# Design review: a minibinder against a Cytophagales four helix bundle protein

The binder covered a helical surface on its target, a four helix bundle protein from Cytophagales. Methionines, alanines and other nonpolar residues shared this surface with a tyrosine, a histidine and several charged side chains.

Target sequence: MWDDFEENEEEDESEFDPKAHRDQIYAHPLMKKANEIVSLTHALVGSLDEARKELYGGMMMEDAMIMSAKFAGAEGVNDYIHKMENATIMKVHARHLNSMTYQLAMEETHAEEHLNLLREAIEEFKILFVAWVKGFDSQDRYDDGWGLFV

The 68-residue starting design met the surface mainly through its first and third helices.

Starting sequence: MSSSDKFNEGEVAQAREILLFLAKGFGDIDLEELLEEFEELLAEAFDKDELIEKMIKAIIRQLLRNDK

Predicted structure:
Amino acid sequence: MWDDFEENEEEDESEFDPKAHRDQIYAHPLMKKANEIVSLTHALVGSLDEARKELYGGMMMEDAMIMSAKFAGAEGVNDYIHKMENATIMKVHARHLNSMTYQLAMEETHAEEHLNLLREAIEEFKILFVAWVKGFDSQDRYDDGWGLFV
Amino acid sequence: MSSSDKFNEGEVAQAREILLFLAKGFGDIDLEELLEEFEELLAEAFDKDELIEKMIKAIIRQLLRNDK
């Protein structure tokens, strides 16, 4: 088979397959967990009174959505330093979102049962996140000059 | 694409996929409006990280607007 593509003109299975890689990103357990967190956060924010939606809603939704978006961003690059930057942003936002569940508990906005659903999802995300980060190839480094993860 | 100097075609395609993926979880999103805004965000963003942040904020603006 000369080009490996005579029967499949769009794909080269011996080379990078962009469609298969995209499918792997969105099927990844960490991405699925991030989307569960978005759904749980949306439910909590949607049940807040109007004043609390204005105060907390936007930042809680951003925290949740950045986790899936930055996962996709990290999977779209091979550079260890850029992957670690995306991962760091995910971690910071996951931690802040978790902290917001305790703020809401203190303000008695939701039953503890509902807040725990989100906390448990974040803990499960953390477990998957740690395994994901261990898979980064630290040899693929392109120093950006900012001194982090060098 | 109007901002091809900053982003190659693969980066634009990925960013669009991320936008649609994030938006699909919500039933009350105006996708036509988001895609129009996406073209403006491509022109404004310095890099892919800023583009993603702007995309998330665009979705959130719609979500909070629709909850009023």
């Amino acid at each position: 088979m000369w080009d490996d593509f005579e029967e499949n003109e769009e794909e080269d299975e011996s080379e990078f397959d962009p469609k298969a890689h995209r499918d792997q990103i969105y099927a990844h357990p960490l991405m699925k967990k991030a989307n569960e967190i978005v759904s749980l956060t949306h439910a909590l924010v949607g049940s807040l009174d109007e004043a609390r939606k204005e105060l907390y809603g936007g930042m809680m939704m951003e925290d949740a959505m950045i986790m899936s978006a930055k996962f996709a961003g990290a999977e779209g690059v091979n550079d260890y330093i850029h992957k670690m930057e995306n991962a760091t942003i995910m971690k910071v936002h996951a931690r802040h979102l978790n902290s917001m569940t305790y703020q809401l508990a203190m303000e008695e906005t939701h039953a503890e049962e509902h807040l725990n659903l989100l906390r448990e999802a974040i803990e499960e995300f953390k477990i998957l996140f740690v395994a994901w980060v261990k898979g980064f190839d630290s040899q693929d480094r392109y120093d950006d000059g900012w001194g982090l993860f060098v | 694409m109007s901002s091809s100097d900053k982003f190659n075609e693969g980066e634009v395609a990925q960013a669009r996929e991320i936008l649609l993926f994030l938006a699909k979880g919500f039933g009350d999103i105006d996708l036509e409006e988001l895609l129009e805004e996406f073209e403006e965000l491509l022109a404004e963003a310095f890099d892919k990280d800023e583009l993603i942040e702007k995309m998330i904020k665009a979705i959130i603006r719609q979500l909070l607007r629709n909850d009023k």

All structures and binding outcomes here were computed, and none was measured in an experiment. Each candidate was made from the best design so far. Residues belong to the binder unless identified as the target's.

## 1. I18V/F21L

In the first helix, I18 had rested on target A69 and A72, and F21 on target Y26, M31 and N35. Following I18V/F21L, the binder was predicted to bind less tightly than the starting design, which was retained. V18 only grazed target A72, L21 lost target N35, and Q14 lost its hydrogen bond to the target backbone. The smaller side chains probably filled this patch less well.

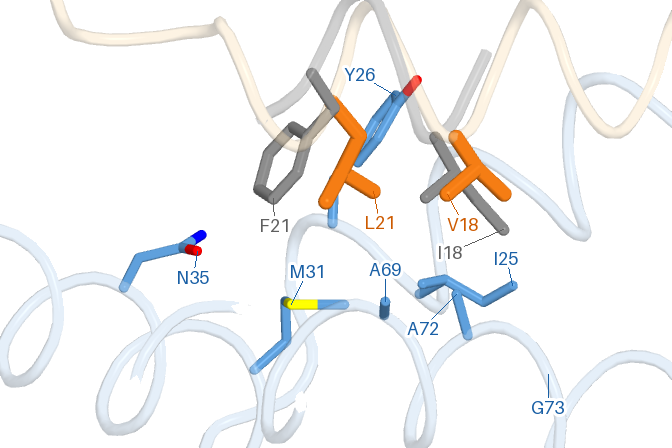
I18V/F21L near target Y26, M31, N35, A69 and A72, with old side chains in gray, new ones in orange and target residues in blue. In every panel, a dashed line is a polar contact in that particular model; a bond that most other predictions lack is treated as absent in the text.

## 2. F26Y/D67L

Both positions lay in loops, F26 against target V38, H42 and M61, and D67 just reaching target K53. Relative to the starting design, F26Y/D67L weakened the predicted association and was dropped. L67 settled against target H42, V45, G46 and K53, but the new tyrosine lost target M61, and L22 lost target M65. The added hydroxyl may have suited this largely nonpolar patch poorly.

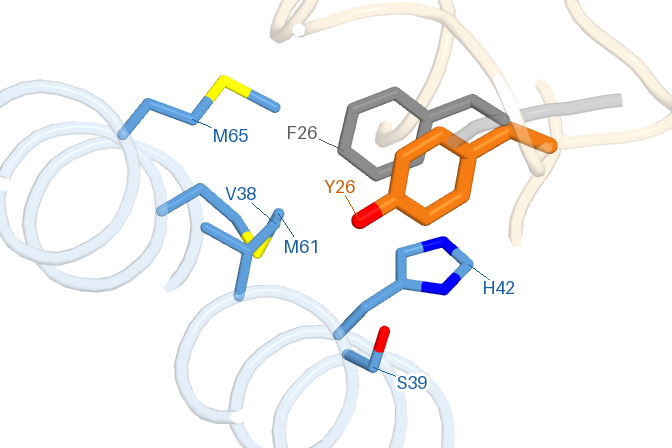
F26Y beside target V38, H42, M61 and M65.

## 3. I18D/D49E

I18 had covered target A69 and A72, while D49 in the third helix formed a salt bridge with target K70. After I18D/D49E, the binder was modelled as holding on more loosely than the starting design. E49 kept the bridge, but D18 left the alanines and the binder shifted position. A carboxylate is costly to bury against methyl groups, which likely contributed.

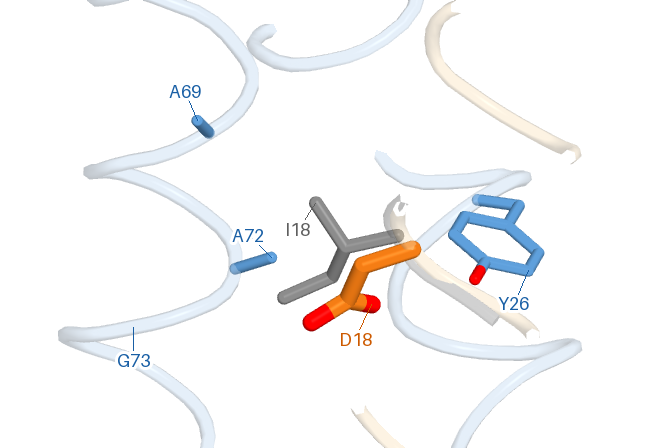
I18D with target Y26, A69, A72 and G73.

## 4. Q14E/G25L

In the first helix, Q14 had hydrogen-bonded to the backbone of target A72, and G25 had no stable contact. Following Q14E/G25L, the binder was predicted to bind more tightly, making this the best design so far. E14 gave up the hydrogen bond, while L25 packed against target N35 and V38. Leucine plausibly helped by covering open surface and favoring a helix more than glycine does, though neither replacement was tested alone.

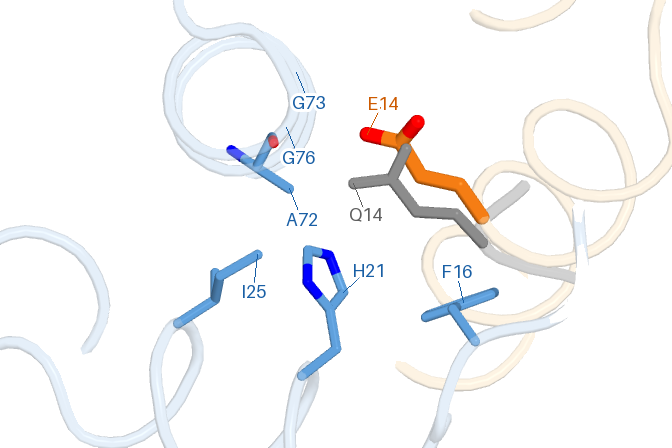
Q14E near target A72, G73 and G76.

## 5. E9P/L22K/L63D

E9 had no lasting contact, L22 in the first helix lay on target M65, and L63 in the third brushed target H42 and M61. Relative to the best design so far, E9P/L22K/L63D greatly weakened the predicted association. The binder could not be placed reliably. Charges beside the methionines and a proline within a helix were both possible causes.

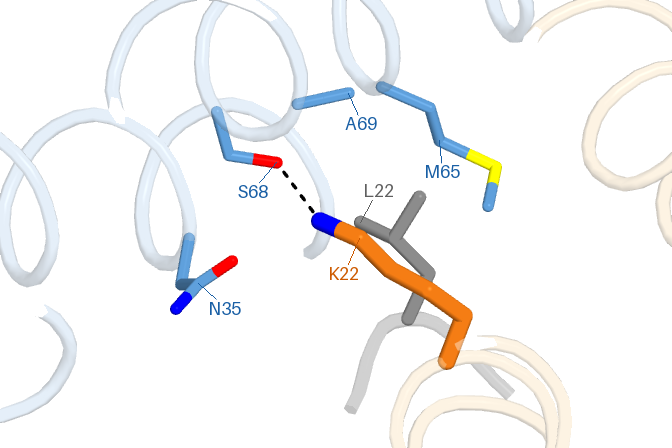
L22K among target N35, M65, S68 and A69.

## 6. E9D/F26Y/D49T

E9 had made no regular contact, F26 lay against target V38, H42, M61 and M65, and D49 paired with target K70. After E9D/F26Y/D49T, the binder was expected to hold on far more loosely than the best design so far. No dependable bound arrangement emerged. Removing a salt bridge may have compounded the cost of a hydroxyl at position 26.

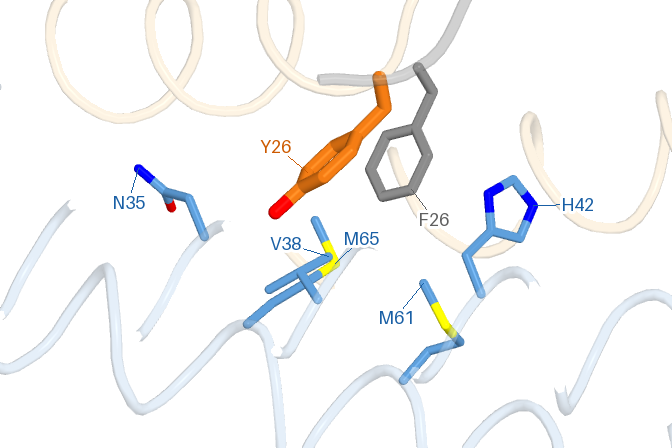
F26Y with target N35, V38, H42, M61 and M65.

## 7. E14R/I56L/L63V

E14 had skimmed target A72, G73 and G76, and L63 target H42 and M61. I56, in the third helix, sat on target E62, M65 and I66. Following E14R/I56L/L63V, the binder was predicted to bind about as tightly as the best design so far, which stayed in place. L56 traded target E62 for A69, V63 packed against target H42, and R14 remained marginal. The nonpolar exchanges apparently preserved comparable packing.

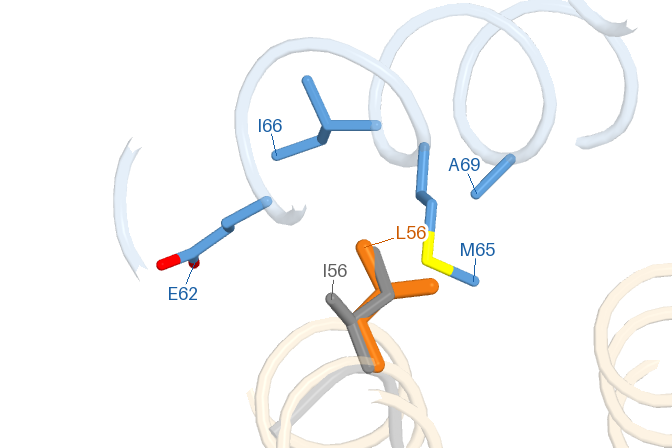
I56L against target E62, M65, I66 and A69.

## 8. E9P/L22Y/K68Q

E9 had lacked a steady partner, L22 touched target M65, and the terminal K68 grazed target E50. Relative to the best design so far, E9P/L22Y/K68Q sharply weakened the computed association. Y22 hydrogen-bonded to target S68 and the backbone of target M65, and Q68 to target E50, yet I18, L25 and F26 all lost some packing. The bulky ring may have displaced its neighbors, although the proline could also have been responsible.

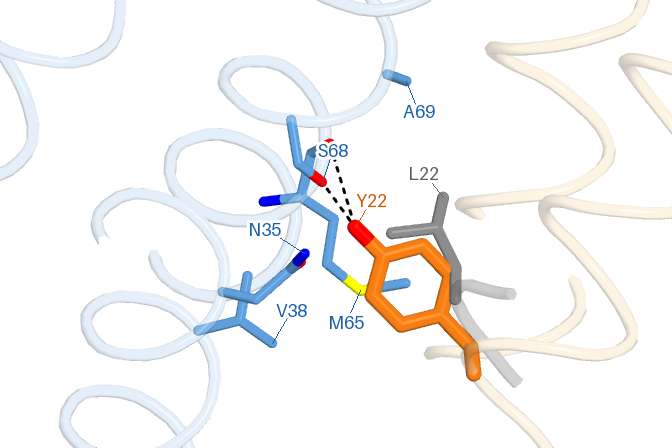
L22Y near target M65, S68 and A69.

## 9. F21N/K57R

F21 had contacted target Y26, M31 and N35, while K57 in the third helix scarcely reached target E62. After F21N/K57R, the binder was predicted to hold on more tightly, and both replacements were carried forward. R57 formed a salt bridge with target E62, and N21 kept its packing only with target Y26. The charge pair offered a likely but unisolated explanation, and the ring at position 21 appeared dispensable.

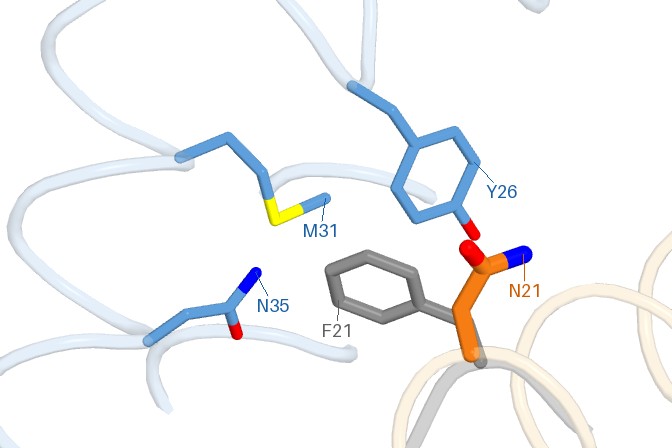
F21N beside target Y26, M31 and N35.

## 10. L22V/F26T

L22 had rested on target M65, and F26 on target V38, H42, M61 and M65. Following L22V/F26T, the binder was expected to bind about as tightly as the best design so far, and the pair was not adopted. V22 still met target M65, but T26 retained only target H42. D49 exchanged its salt bridge for hydrogen bonds with target K70 and H82, and K48 bonded to the backbone of target G73, perhaps offsetting the lost packing.

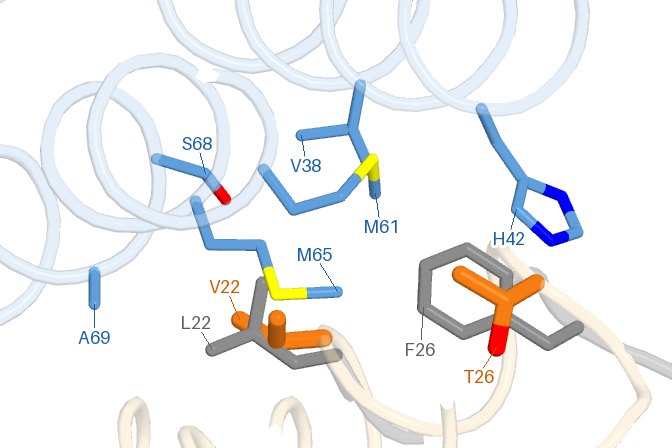
L22V/F26T with target V38, H42, M61 and M65.

## 11. E14Q/I18L/L25Y

E14 had brushed target A72 and G73, I18 covered target A69 and A72, and L25 lay on target N35 and V38. Relative to the best design so far, E14Q/I18L/L25Y greatly weakened the modelled association. L18 lost target A72 and Y25 lost target V38. New hydrogen bonds, from the L18 backbone to target Y26 and from Y25 to target N35, seemingly could not make up for a poorer nonpolar fit.

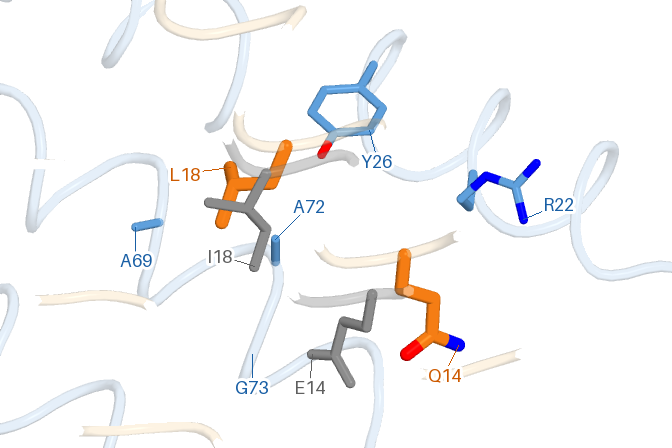
E14Q/I18L near target R22, Y26, A69 and A72.

## 12. E53I/I59L/L63V

Along the third helix, E53 had grazed target I66, I59 sat on target M65, and L63 lightly touched target H42 and M61. After E53I/I59L/L63V, the binder was predicted to hold on more tightly and became the best design so far. I53 packed against target I66, L59 kept target M65, and V63 met target H42. D67 left a salt bridge with target K53 to pack and hydrogen-bond with that histidine. Better nonpolar matching probably helped, but the individual contributions could not be separated.

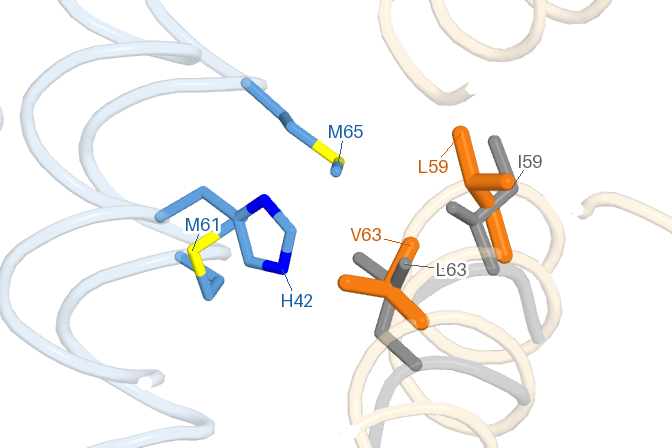
I59L/L63V beside target H42, M61 and M65.

## 13. L22F/F26Y

L22 and F26 had shared target M65, with F26 also reaching target V38, H42 and M61. Following L22F/F26Y, the binder was predicted to bind far less tightly than the best design so far. F22 touched target M65 and S68, while the new tyrosine lost target V38 and M61. As in candidate 8, a ring at position 22 may have crowded nearby packing, though F26Y was suspect too.

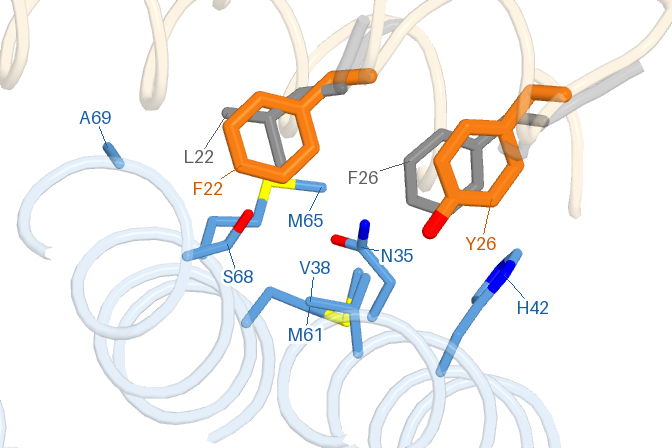
L22F/F26Y among target V38, H42, M61, M65 and S68.

## 14. I18M/F26Q

I18 had lain on target A69 and A72, and F26 on target V38, H42, M61 and M65. Relative to the best design so far, I18M/F26Q weakened the predicted association. M18 lost target A72, and Q26 hydrogen-bonded to target H42 but let go of target V38 and M61. Every replacement of I18 had reduced contact with target A72, suggesting that isoleucine's shape mattered.

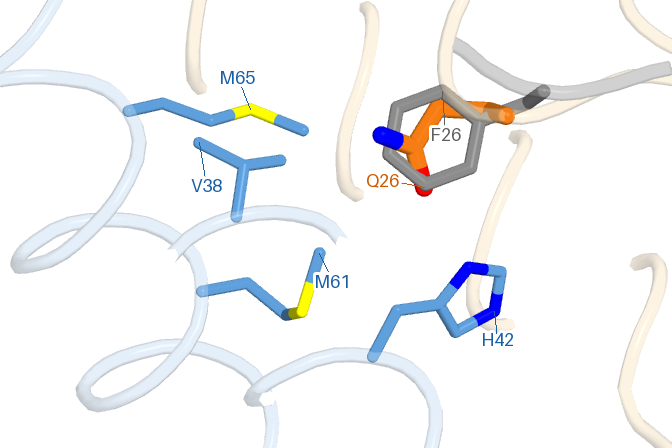
F26Q with target V38, H42, M61 and M65.

## 15. L64A/D67E

L64, late in the third helix, had skimmed target V45, G57 and G58, while D67 packed and hydrogen-bonded with target H42. After L64A/D67E, the modelled hold was about as tight as that of the best design so far, which was retained. A64 had no stable contact, and E67 kept the hydrogen bond. The leucine had probably contributed little.

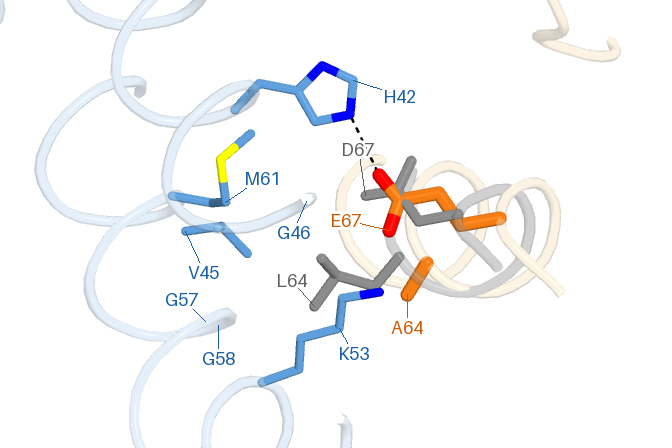
L64A/D67E near target H42, V45, G57 and G58.

## 16. E17D/K68R

E17, in the first helix, had lain against target R22 and Y26 and formed a salt bridge with that arginine. K68 just reached target E50. Following E17D/K68R, the binder was expected to bind about as tightly as before, and neither replacement was kept. Both new residues reproduced the old contacts, presumably because each conserved its charge.

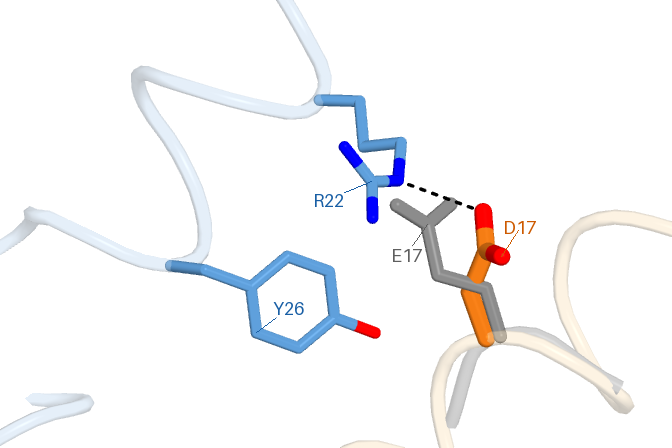
E17D beside target R22 and Y26.

## 17. E17P/V63I

E17 had paired with target R22 and touched target Y26, while V63 rested on target H42. Relative to the best design so far, E17P/V63I weakened the computed association. Both positions kept their packing, and N21 gained hydrogen bonds to target N35 and S68, but the salt bridge vanished. That loss, or proline's strain on the helix, was the likely cost.

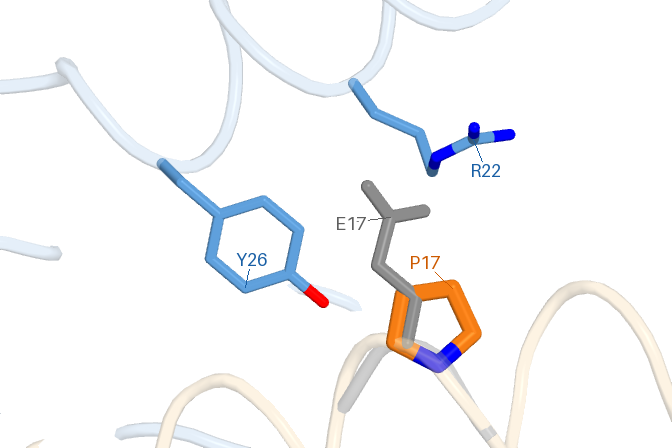
E17P with target R22 and Y26.

## 18. E17R/F26N/R57N

E17 and R57 had formed salt bridges with target R22 and E62, respectively, and F26 covered target V38, H42, M61 and M65. After E17R/F26N/R57N, the binder was predicted to hold on far more loosely than the best design so far. Its placement was too uncertain to assign contacts. Removing both charge pairs and the ring, while setting one arginine opposite another, probably took away too much.

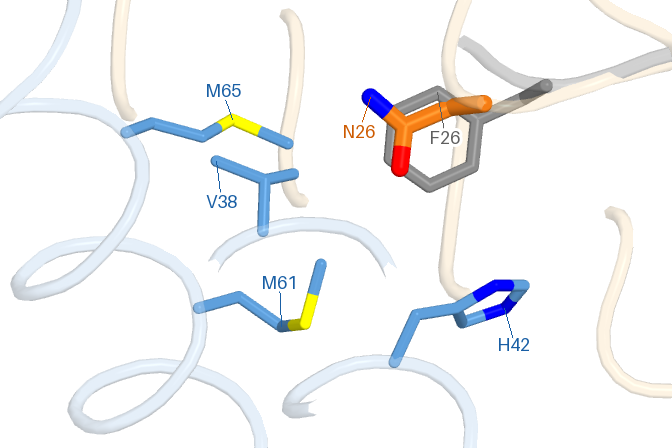
F26N, overlaid on the earlier design's pose, near target V38, H42, M61 and M65.

## 19. S3V/E14Q

S3, in the opening loop, had no persistent contact, and E14 grazed target A72 and G73. Following S3V/E14Q, the binder was predicted to bind about as tightly as the best design so far, and the pair was set aside. V3 found no steady partner, while Q14 regained its hydrogen bond to the backbone of target A72. Position 14 therefore seemed to matter little, pointing indirectly to G25L in candidate 4.

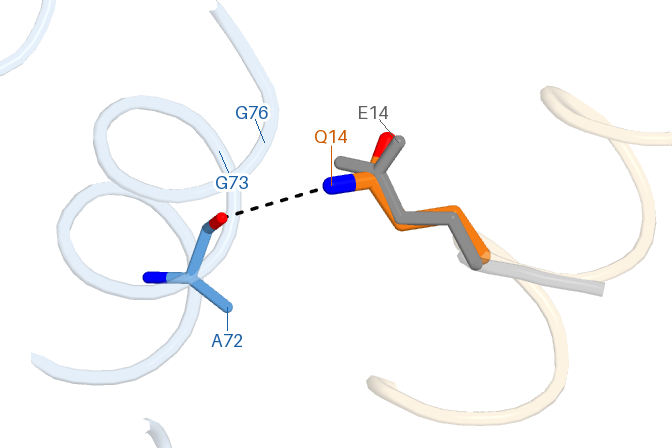
E14Q near target A72, G73 and G76.

## The resulting design

Candidate 12 was the best overall, combining Q14E/G25L, F21N/K57R and E53I/I59L/L63V. It was predicted to bind far more tightly than the starting design, through a confidently modelled interface.

Final sequence: MSSSDKFNEGEVAEAREILLNLAKLFGDIDLEELLEEFEELLAEAFDKDELIIKMIRALIRQVLRNDK

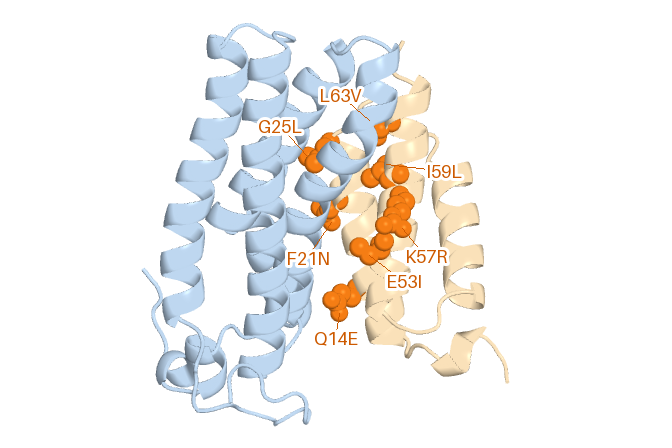
The final complex, with the target in pale blue, the binder in pale orange and side chains that differ from the start as orange spheres.

## What this target wants from a binder

Because replacements always came in groups, preferences at single positions remain inferences. The predictions favored aliphatic packing around target M65, supplied by L22, I56, L59 and I60. It extended through I18 on target A69 and A72, L25 on target N35 and V38, I53 on target I66, and V63 on target H42. Phenylalanine at position 26 gave the broadest coverage of target V38, H42, M61 and M65, although threonine was tolerated alongside L22V.

Around that core, the predictions favored complementary charges: an acid at position 17 for target R22, arginine at 57 for target E62 and, less clearly, an acid at 49 for target K70. Either acid at position 67 could hydrogen-bond to target H42. Asparagine sufficed at 21, and positions 3, 14, 64 and 68 appeared permissive.

The predictions disfavored candidates that replaced I18, put a charge or ring at 22, put tyrosine at 25, or put tyrosine or an amide at 26. They also disfavored those with proline in the first helix or without the acid at 17. Extra hydrogen bonds seldom compensated when the nonpolar fit was disturbed.